# Mutating a nanobody against a YdhG-like protein

The target was a YdhG-like domain-containing protein from Fibrisoma.

Target sequence: MTVDDYIENQLPSCQVLLRRLRQLILNAAPGITEKISWNVPFYTYRNQFVCYLNVLRNDESIDVAFLRGMELTDETGRLEDRGRKTVKSLVVRFLTAADEELVLTYLHEALLLNETQPRKA

Starting nanobody, numbered sequentially along the chain: EVQLQASGGGFVQPGGSLRLSCAASGSTLRLYSVGWFRQAPGKEREFVSAIGAGDSGTSYYADSVKGRFTISRDNSKNTVYLQMNSLRAEDTATYYCAPATPDFSVETVRYWGQGTQVTVSS

Modelled complex:
């Protein structure tokens, strides 16, 4: 299954959000790679996971989940841990310009973590 | 969208063993990460175990079943198994298999099958 296949299998509203989020992520830095892992799109930078995209079925919202989310600066409090030890998510139902700026802010910080504080392999 | 069906449940005494099967119709299961979930009467559905896609997928277990349950896949039979050993009364539940996501959340499952009943009683 490809990321295109994953997106095509979602409801139309999710497809629009997923395509936009995919574009934001892939354009955030050169060398970001994309694959399906655990049935969802995963994004890797400098051989470390950055985030994955998932659809929450209770309201068809998009979970932008940062694998190192507990290490991110979250002054606005928009990230949710939902009982996970390291992962935090931004849940997106609509993607306003402010939401896009917030996604990019978390994303760039996550990319910087992979550059400056790589985790032991 | 892949649809999965659990089978192999039954009645077993405490300390006994049972093997559940998860099969896909019309899909190649090797391409999917698969999770086992269970729901006891009056309780919410909870994660039990998951296995990654492919021939050598990594296995994960809830703390309550670690050391007693073993998840495996046989891609030549298009099937995922849950071997349950040292069964306890608290393992009594309806067991379901479904595609797994990274946080093993029930919230990402689109379709729950009928499941298969496991009853552990003296």
């Amino acid at each position: 299954m490809t990321v295109d296949d994953y997106i095509e299998n979602q409801l139309p509203s999710c497809q629009v959000l997923l395509r936009r989020l995919r574009q934001l992520i892939l354009n955030a830095a050169p060398g970001i790679t994309e694959k399906i892992s655990w049935n969802v799109p995963f994004y890797t930078y400098r051989n470390q996971f950055v985030c994955y995209l998932n659809v929450l079925r209770n309201d068809e919202s998009i979970d932008v989940a940062f694998l190192r989310g507990m290490e991110l600066t979250d002054e606005t409090g928009r990230l949710e841990d939902r009982g996970r030890k390291t992962v935090k998510s931004l849940v997106v139902r609509f993607l306003t310009a402010a939401d896009e700026e917030l996604v990019l802010t978390y994303l760039h910080e996550a990319l910087l973590l992979n550059e400056t504080q790589p985790r032991k392999a | 969208e892949v649809q999965l069906q659990a089978s192999g449940g039954g009645f077993v005494q405490p300390g006994g063993s049972l093997r559940l099967s998860c099969a896909a119709s019309g899909s190649t299961l090797r391409l999917y990460s698969v999770g086992w979930f269970r729901q006891a009467p009056g309780k919410e559905r909870e994660f039990v175990s998951a296995i990654g896609a492919g021939d050598s997928g990594t296995s994960y277990y809830a703390d309550s079943v670690k050391g007693r349950f073993t998840i495996s896949r046989d891609n030549s039979k298009n099937t995922v198994y849950l071997q349950m050993n040292s069964l306890r009364a608290e393992d009594t539940a309806t067991y379901y298999c479904a595609p797994a996501t990274p946080d093993f959340s029930v919230e990402t499952v689109r379709y729950w099958g009928q499941g298969t009943q496991v009853t552990v009683s003296s």

All the structures here, and the effect of every mutation, were predicted by computer rather than measured.

## 1. G52W+T58V

G52W+T58V underperformed the starting design by a wide margin in silico. Gly52 and Thr58, both in CDR2, had only grazed the target's Trp38, and with the mutations the nanobody had no reliable predicted placement. A rigid tryptophan may have crowded that spot, though the valine could also have contributed. The start remained the working design.

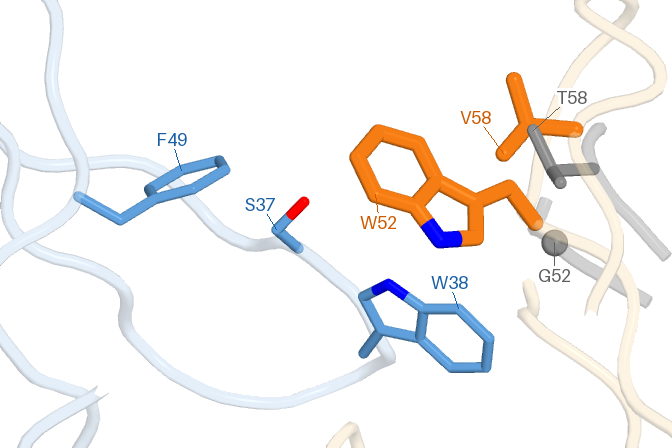
G52W+T58V near target Ser37, Trp38 and Phe49, with old side chains in gray, new ones in orange and target residues in blue. These views use one predicted model apiece and draw its polar contacts as dashes; a bond that most other predictions lack is treated as absent in the text.

## 2. A50M+F104L

A50M+F104L also fell far short in silico and was dropped. Ala50 in CDR2 and Phe104 in CDR3 had both rested against target Trp38, and the variant yielded no trustworthy complex. Methionine needs more room than alanine, while leucine lacks phenylalanine's flat ring, so either could have spoiled the fit around the tryptophan.

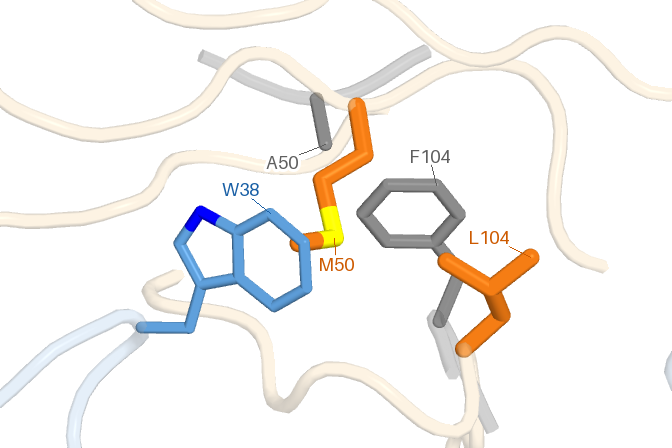
A50M+F104L beside target Trp38.

## 3. P102E+F104R

With P102E+F104R, the nanobody underperformed badly in silico. Pro102 in CDR3 had nestled against the target's Trp38, Val40, Phe42 and Tyr52, with Phe104 adding to the cover on Trp38. Putting charges on this largely hydrophobic patch probably cost too much, since charged groups resist leaving water. No dependable binding mode emerged, and neither mutation was kept.

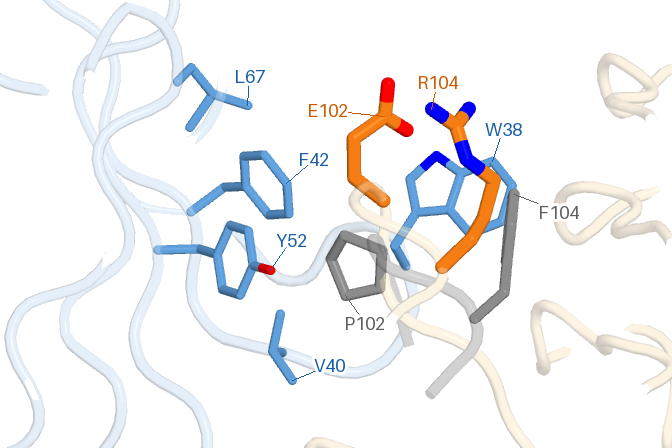
P102E+F104R with target Trp38, Val40, Phe42, Tyr52 and Leu67.

## 4. S33N+G52L

S33N+G52L was discarded after heavily underperforming in silico. Ser33 in CDR1 had leaned on target Trp38 and made a backbone hydrogen bond to target Asn39, while Gly52 lay at the edge of Trp38. The variant could not be placed with confidence. A larger residue at 33 may have disturbed that close approach, but its effect could not be separated from the leucine's.

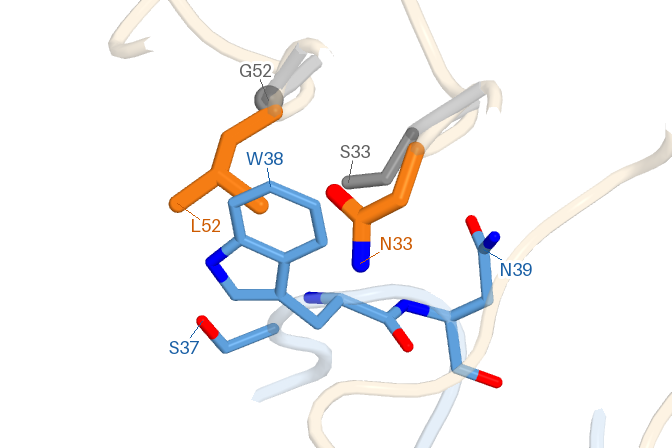
S33N+G52L, overlaid on the earlier pose, near target Ser37, Trp38 and Asn39.

## 5. L31G+T108S

L31G+T108S outperformed the start in silico and became the working design. Thr108 in CDR3 had only brushed target residues Asn54 through Arg57, whereas Ser108 formed a hydrogen bond to Asn54. Serine keeps the hydroxyl without the methyl group, which may have let it approach more easily.

Position 31 in CDR1 stayed in faint contact with target Asn39, and the nanobody's Thr101 lost its packing on target Val40. The new hydrogen bond was the most visible gain, though neither mutation was tried alone.

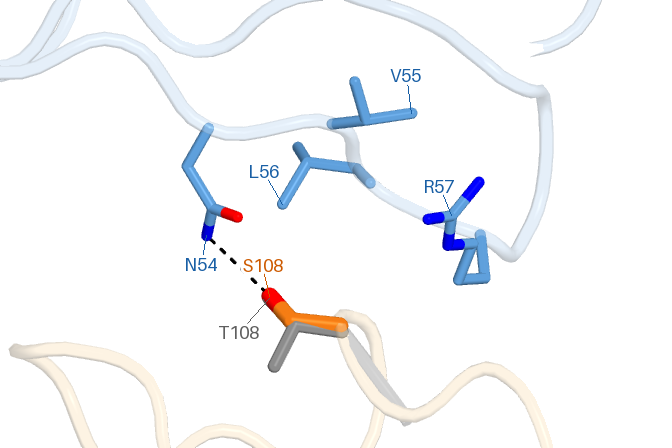
T108S alongside target Asn54, Val55, Leu56 and Arg57.

## 6. A100L+T101I

In silico, A100L+T101I trailed the working design by a long way and was set aside. In CDR3, Ala100 had sat against target Trp38 with a backbone hydrogen bond to Asn39, and Thr101 had lain on target Asn54. No credible complex was predicted afterward. The extra bulk plausibly held the loop too far from the target for that backbone bond.

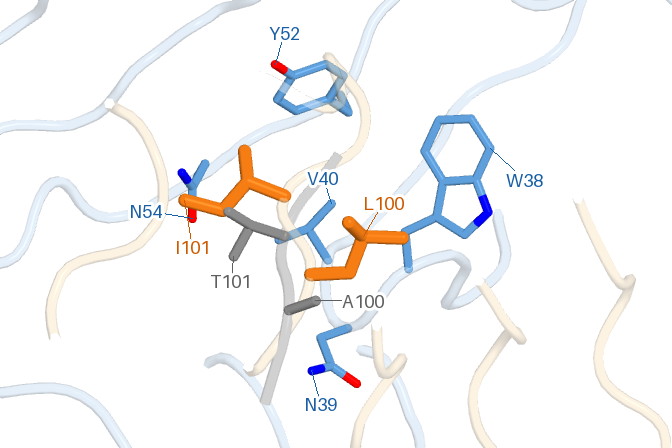
A100L+T101I among target Trp38, Asn39, Val40, Tyr52 and Asn54.

## 7. P102I+R110N

P102I+R110N outperformed the working design in silico and took its place. Arg110 in CDR3 had hydrogen-bonded to the backbone of target Asn9, but it also pressed against target Arg57, a like charge. Asn110 removed that pairing and settled against the target's Val55, Leu56 and Asn58. It formed hydrogen bonds to the backbone of Arg57, Asn58 and Asp59, a backbone-to-backbone bond with Asn58, and another bond to Asp59. An amide can both donate and accept hydrogen bonds, which suits an exposed loop.

Ile102 kept proline's contacts with target Trp38 and Phe42 but lost Val40 and Tyr52. The nanobody's Thr101 eased off target Asn54, and its Asp103 moved away from the like-charged target Asp63. Asp103 also traded its salt bridge with target Arg82 for one with Arg84 and gained a hydrogen bond to Tyr52. The improvement belonged to the pair, with the richer contacts at 110 a likely contributor.

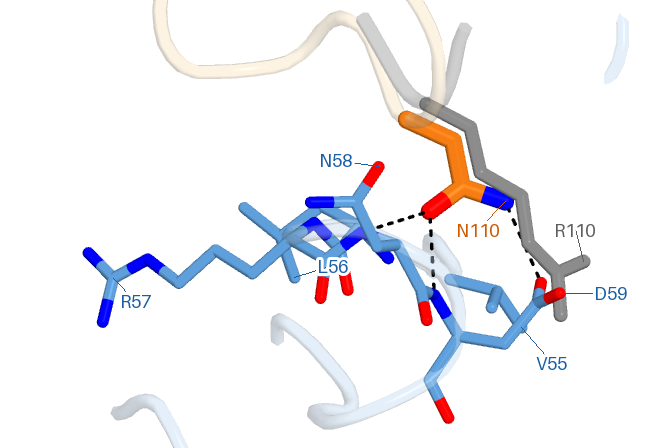
R110N at target residues Val55 through Asp59, with the old binder overlaid on the new pose.

## 8. Y32T+E107Y

Y32T+E107Y underperformed sharply in silico and was not carried forward. Position 32 in CDR1 had little contact with the target either way. In CDR3, Glu107 had lain against target Arg82, whereas Tyr107 met target Asn58 and bonded backbone to backbone with Arg57.

The nanobody's Asp103 lost its hydrogen bond to target Tyr52 and its packing on Arg84, and drifted back toward Asp63. Removing an acid beside the target's arginines may have shifted CDR3 unfavorably.

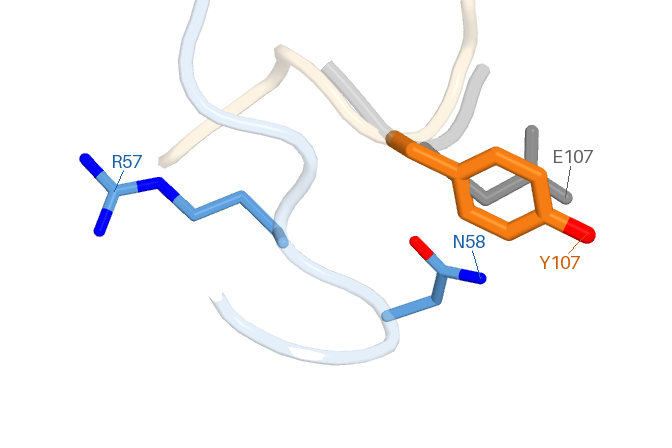
E107Y near target Arg57 and Asn58, with the old binder overlaid on the new pose.

## 9. G31F+V109I

G31F+V109I roughly matched the working design in silico and was not adopted. Even as phenylalanine, position 31 only skimmed target Asn39, and Ile109 in CDR3 stayed as marginal to target Arg57 as valine had been. The added hydrophobic surface apparently found nothing to cover.

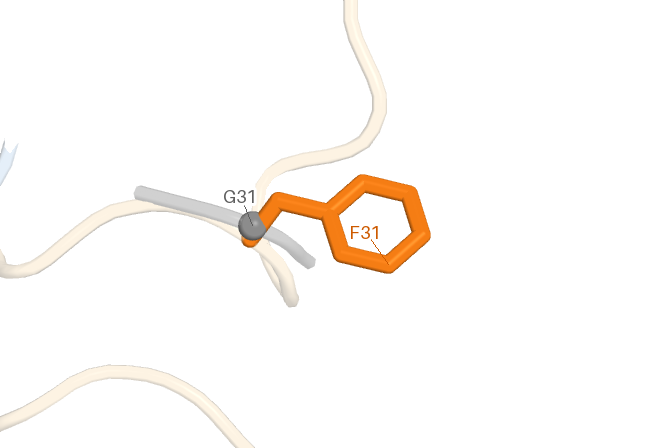
G31F, with no target residue close enough to be drawn.

## 10. S33P+I102P

S33P+I102P came out far behind in silico and was rejected. Ser33 had contacted target Trp38 and Asn39, and Ile102 had covered Trp38 and Phe42, but the variant had no convincing pose. Proline at 102 had been compatible with the interface earlier, so suspicion fell more on Pro33. Proline restricts the backbone and lacks an amide hydrogen, either of which could have disrupted the bond to Asn39.

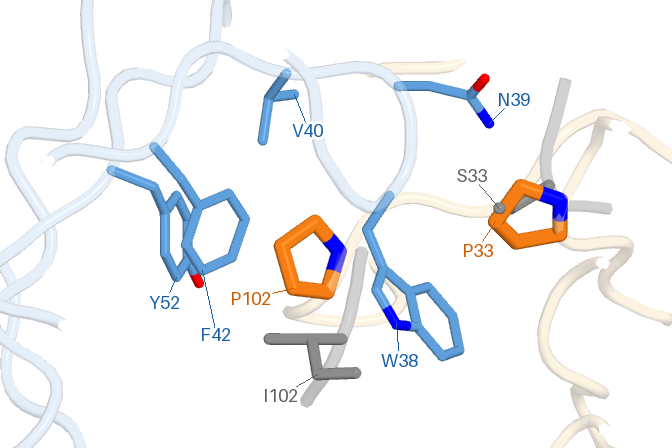
S33P+I102P with target Trp38, Asn39, Val40, Phe42 and Tyr52.

## 11. T101W+N110M

The T101W+N110M design greatly underperformed in silico, leaving the working design unchanged. Thr101 had been in light contact with target Trp38, Val40, Tyr52 and Asn54, where tryptophan may not have fitted. Methionine could not reproduce Asn110's side-chain hydrogen bonds to the target's Arg57–Asp59 loop. With no secure placement predicted, the cause could have been either or both.

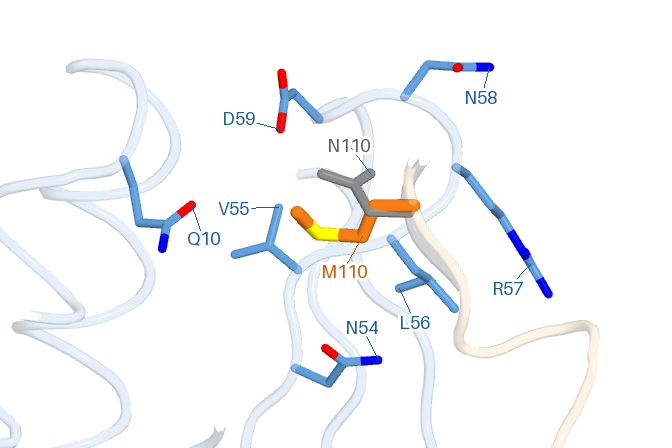
N110M, overlaid on the earlier pose, near target Gln10 and Asn54 through Asp59.

## 12. G31R+Y111F

G31R+Y111F lost a great deal of ground in silico and was not retained. Arg31, like glycine, scarcely reached target Asn39. Tyr111 in CDR3 had rested on target Asn58 and Asp59 and hydrogen-bonded to Asp59, while Phe111, lacking the hydroxyl, made no lasting contact.

The nanobody's Ser108 also lost its backbone bond to target Asn54, and Glu107 left target Arg82. The hydroxyl may have helped position CDR3, although the added charge at 31 could not be ruled out.

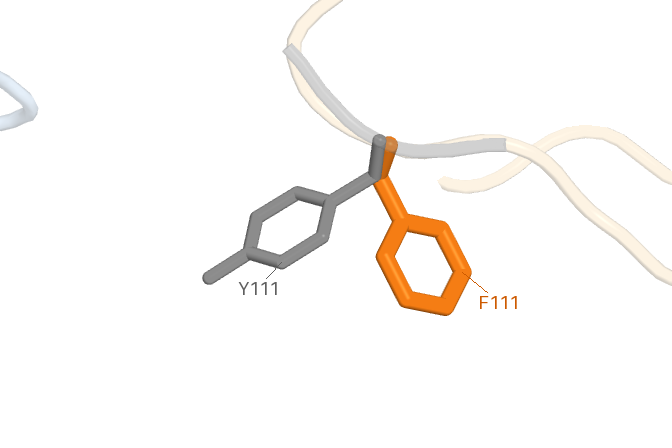
Y111F, with the old binder overlaid on the new pose and no target residue close enough to be drawn.

## 13. D103Y+N110L

D103Y+N110L was dropped, having underperformed severely in silico. Tyrosine removed the charge behind Asp103's salt bridge to target Arg84, at a position that had also hydrogen-bonded to target Tyr52. Leucine resembles Asn110 in shape but has no polar group for the target's Arg57–Asp59 loop. Losing both polar anchors probably explained why no reliable complex was predicted.

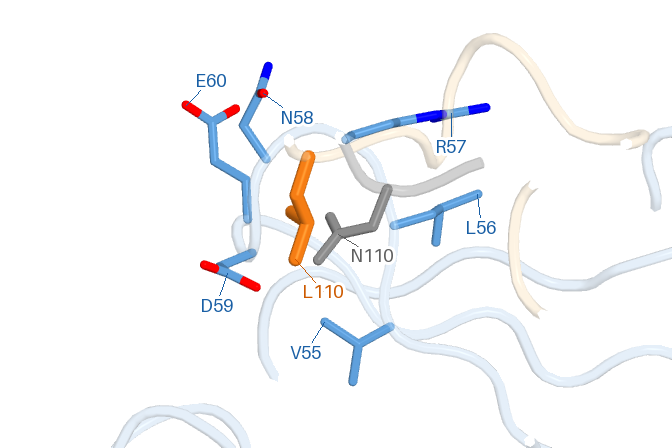
N110L, overlaid on the earlier pose, beside target Val55 through Glu60.

## 14. V34I+G52R

V34I+G52R outperformed in silico and became the new working design. Where Gly52 had hardly reached target Trp38, Arg52 lay against it. The nanobody's Ala50 gave up its own contact with Trp38, and Ile102 gained one with target Tyr52.

Arginine is flexible, and its flat, charged tip can sit on an aromatic ring while staying partly in water. That might explain why it was accommodated when the designs with tryptophan or leucine here were not, though those carried other mutations. Position 34 in CDR1 made no consistent target contact before or after, but Ile34 may have helped indirectly.

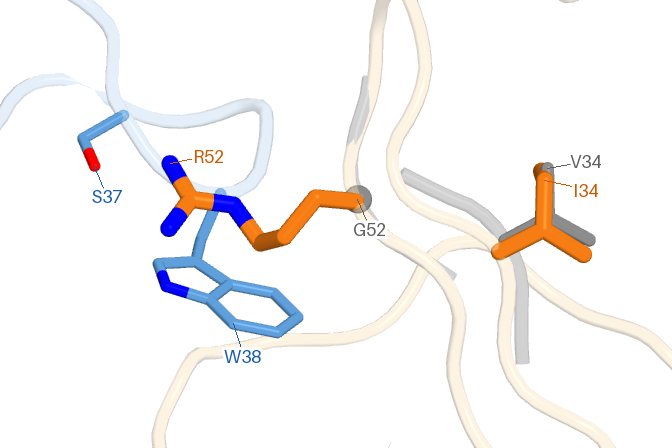
V34I+G52R near target Ser37 and Trp38.

## 15. T58N+S105T

Against the new working design, T58N+S105T underperformed substantially in silico and was discarded. The nanobody's position 58 stayed clear of the target. Ser105 in CDR3 had rested on target Arg84, a contact Thr105 did not hold. The nanobody's Glu107 also lost its salt bridge to target Arg82, and Thr101 came off target Tyr52. Threonine's extra methyl group may have distorted the loop.

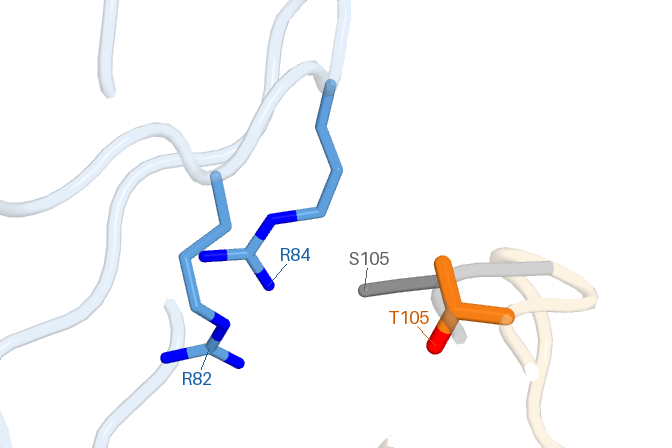
S105T near target Arg82 and Arg84.

## 16. A53S+S56I

A53S+S56I finished about level with the working design in silico, so it was not taken up. Neither CDR2 position made sustained contact with the target before or after, consistent with both lying outside the interface.

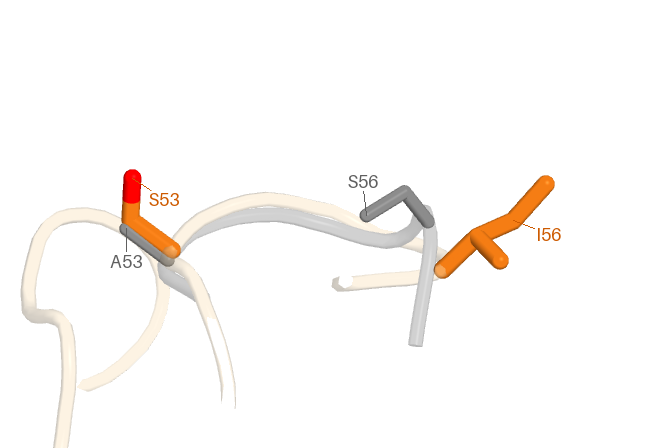
A53S+S56I, with no target residue close enough to be drawn.

## 17. S56I+S105T

S56I+S105T fell well behind in silico, a large drop that left the working design in place. Ile56 again stayed off the target. Thr105 kept its contact with target Arg84 this time, but the nanobody's Ala100, Thr101 and Glu107 lost their packing on target Trp38, Tyr52 and Arg82, respectively.

Since S56I had been tolerated alongside A53S, and both designs with S105T fared poorly, threonine was the likelier cause. It may have unsettled the rest of CDR3 whether or not it reached Arg84.

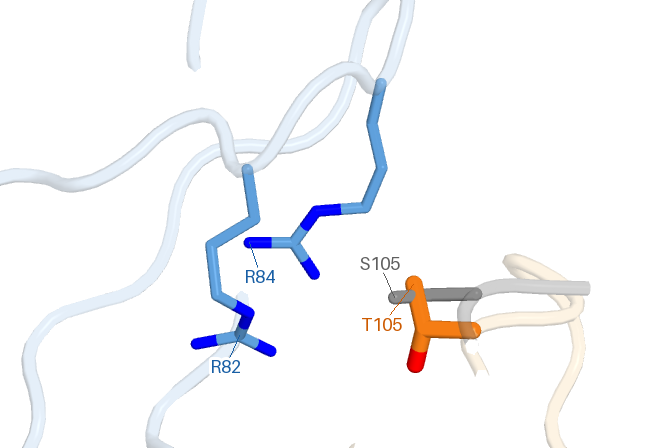
S105T beside target Arg82 and Arg84.

## 18. T58N+F104L

T58N+F104L underperformed by a large margin in silico and was not kept. The nanobody's Asn58 made no regular target contact, and Leu104 still rested on target Trp38. However, the nanobody's Thr101 left target Tyr52, Ser105 left Arg84, and Ser108 lost a hydrogen bond to Arg82.

The phenylalanine ring may have braced CDR3 in a way leucine could not. Both mutations had appeared in other poorly performing pairs, so neither could be singled out.

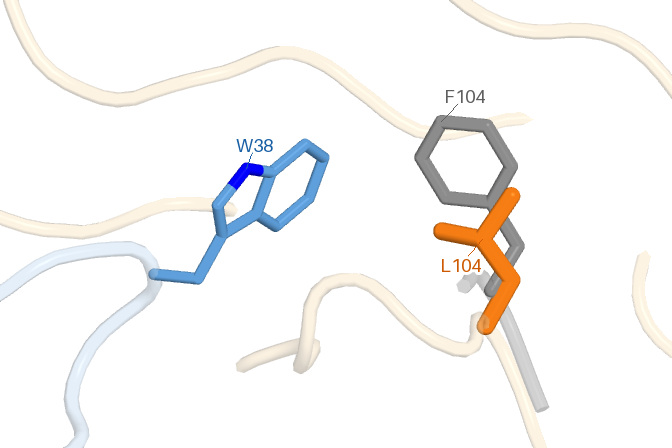
F104L against target Trp38.

## What the predictions favor for this target

The best design overall was design 14, which combined L31G, V34I, G52R, P102I, T108S and R110N. It far outperformed the start in silico and had a confidently predicted interface.

Final sequence: EVQLQASGGGFVQPGGSLRLSCAASGSTLRGYSIGWFRQAPGKEREFVSAIRAGDSGTSYYADSVKGRFTISRDNSKNTVYLQMNSLRAEDTATYYCAPATIDFSVESVNYWGQGTQVTVSS

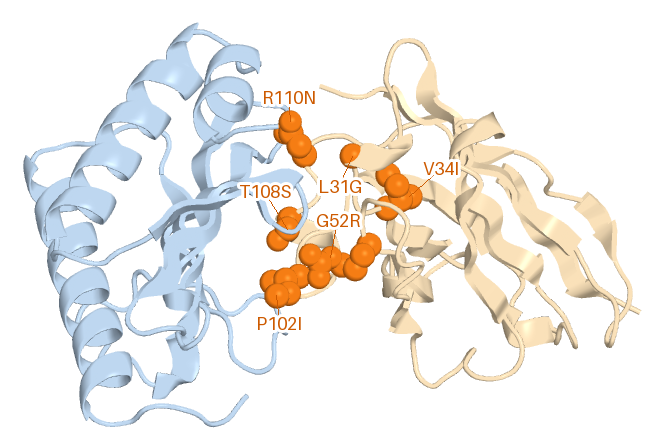
The final complex, with the target in pale blue, the nanobody in pale orange and side chains that differ from the start as orange spheres.

The predictions favor a close fit around target Trp38. Small residues at nanobody positions 33 and 100 rest on it and make backbone hydrogen bonds to target Asn39, while Arg52, framework Tyr60 and Phe104 surround the ring. Position 102 suits a hydrophobic side chain such as isoleucine, covering target Trp38, Phe42 and Tyr52, with a modest threonine beside it at 101.

The rest of CDR3 is predicted to need polar partners. Acids at 103 and 107 pair with target Arg84 and Arg82. Serine at 105 fits against target Arg84, and serine at 108 bonds to target Asn54 and Arg82. Asparagine at 110 suits the target's Arg57–Asp59 loop. Tyr111 also looks worth keeping, although it was not among the final contacts.

Because the mutations came in pairs, the cautions are inferences. The predictions disfavor extra bulk at 33, 50, 100, 101 and 105, proline at 33, large hydrophobic residues at 52, charges at 102 and 104, and hydrophobic replacements at 103, 107 and 110. Phe104 and Thr58 appear safer left alone, and the changes tried at 53, 56 and 109 offered no predicted gain.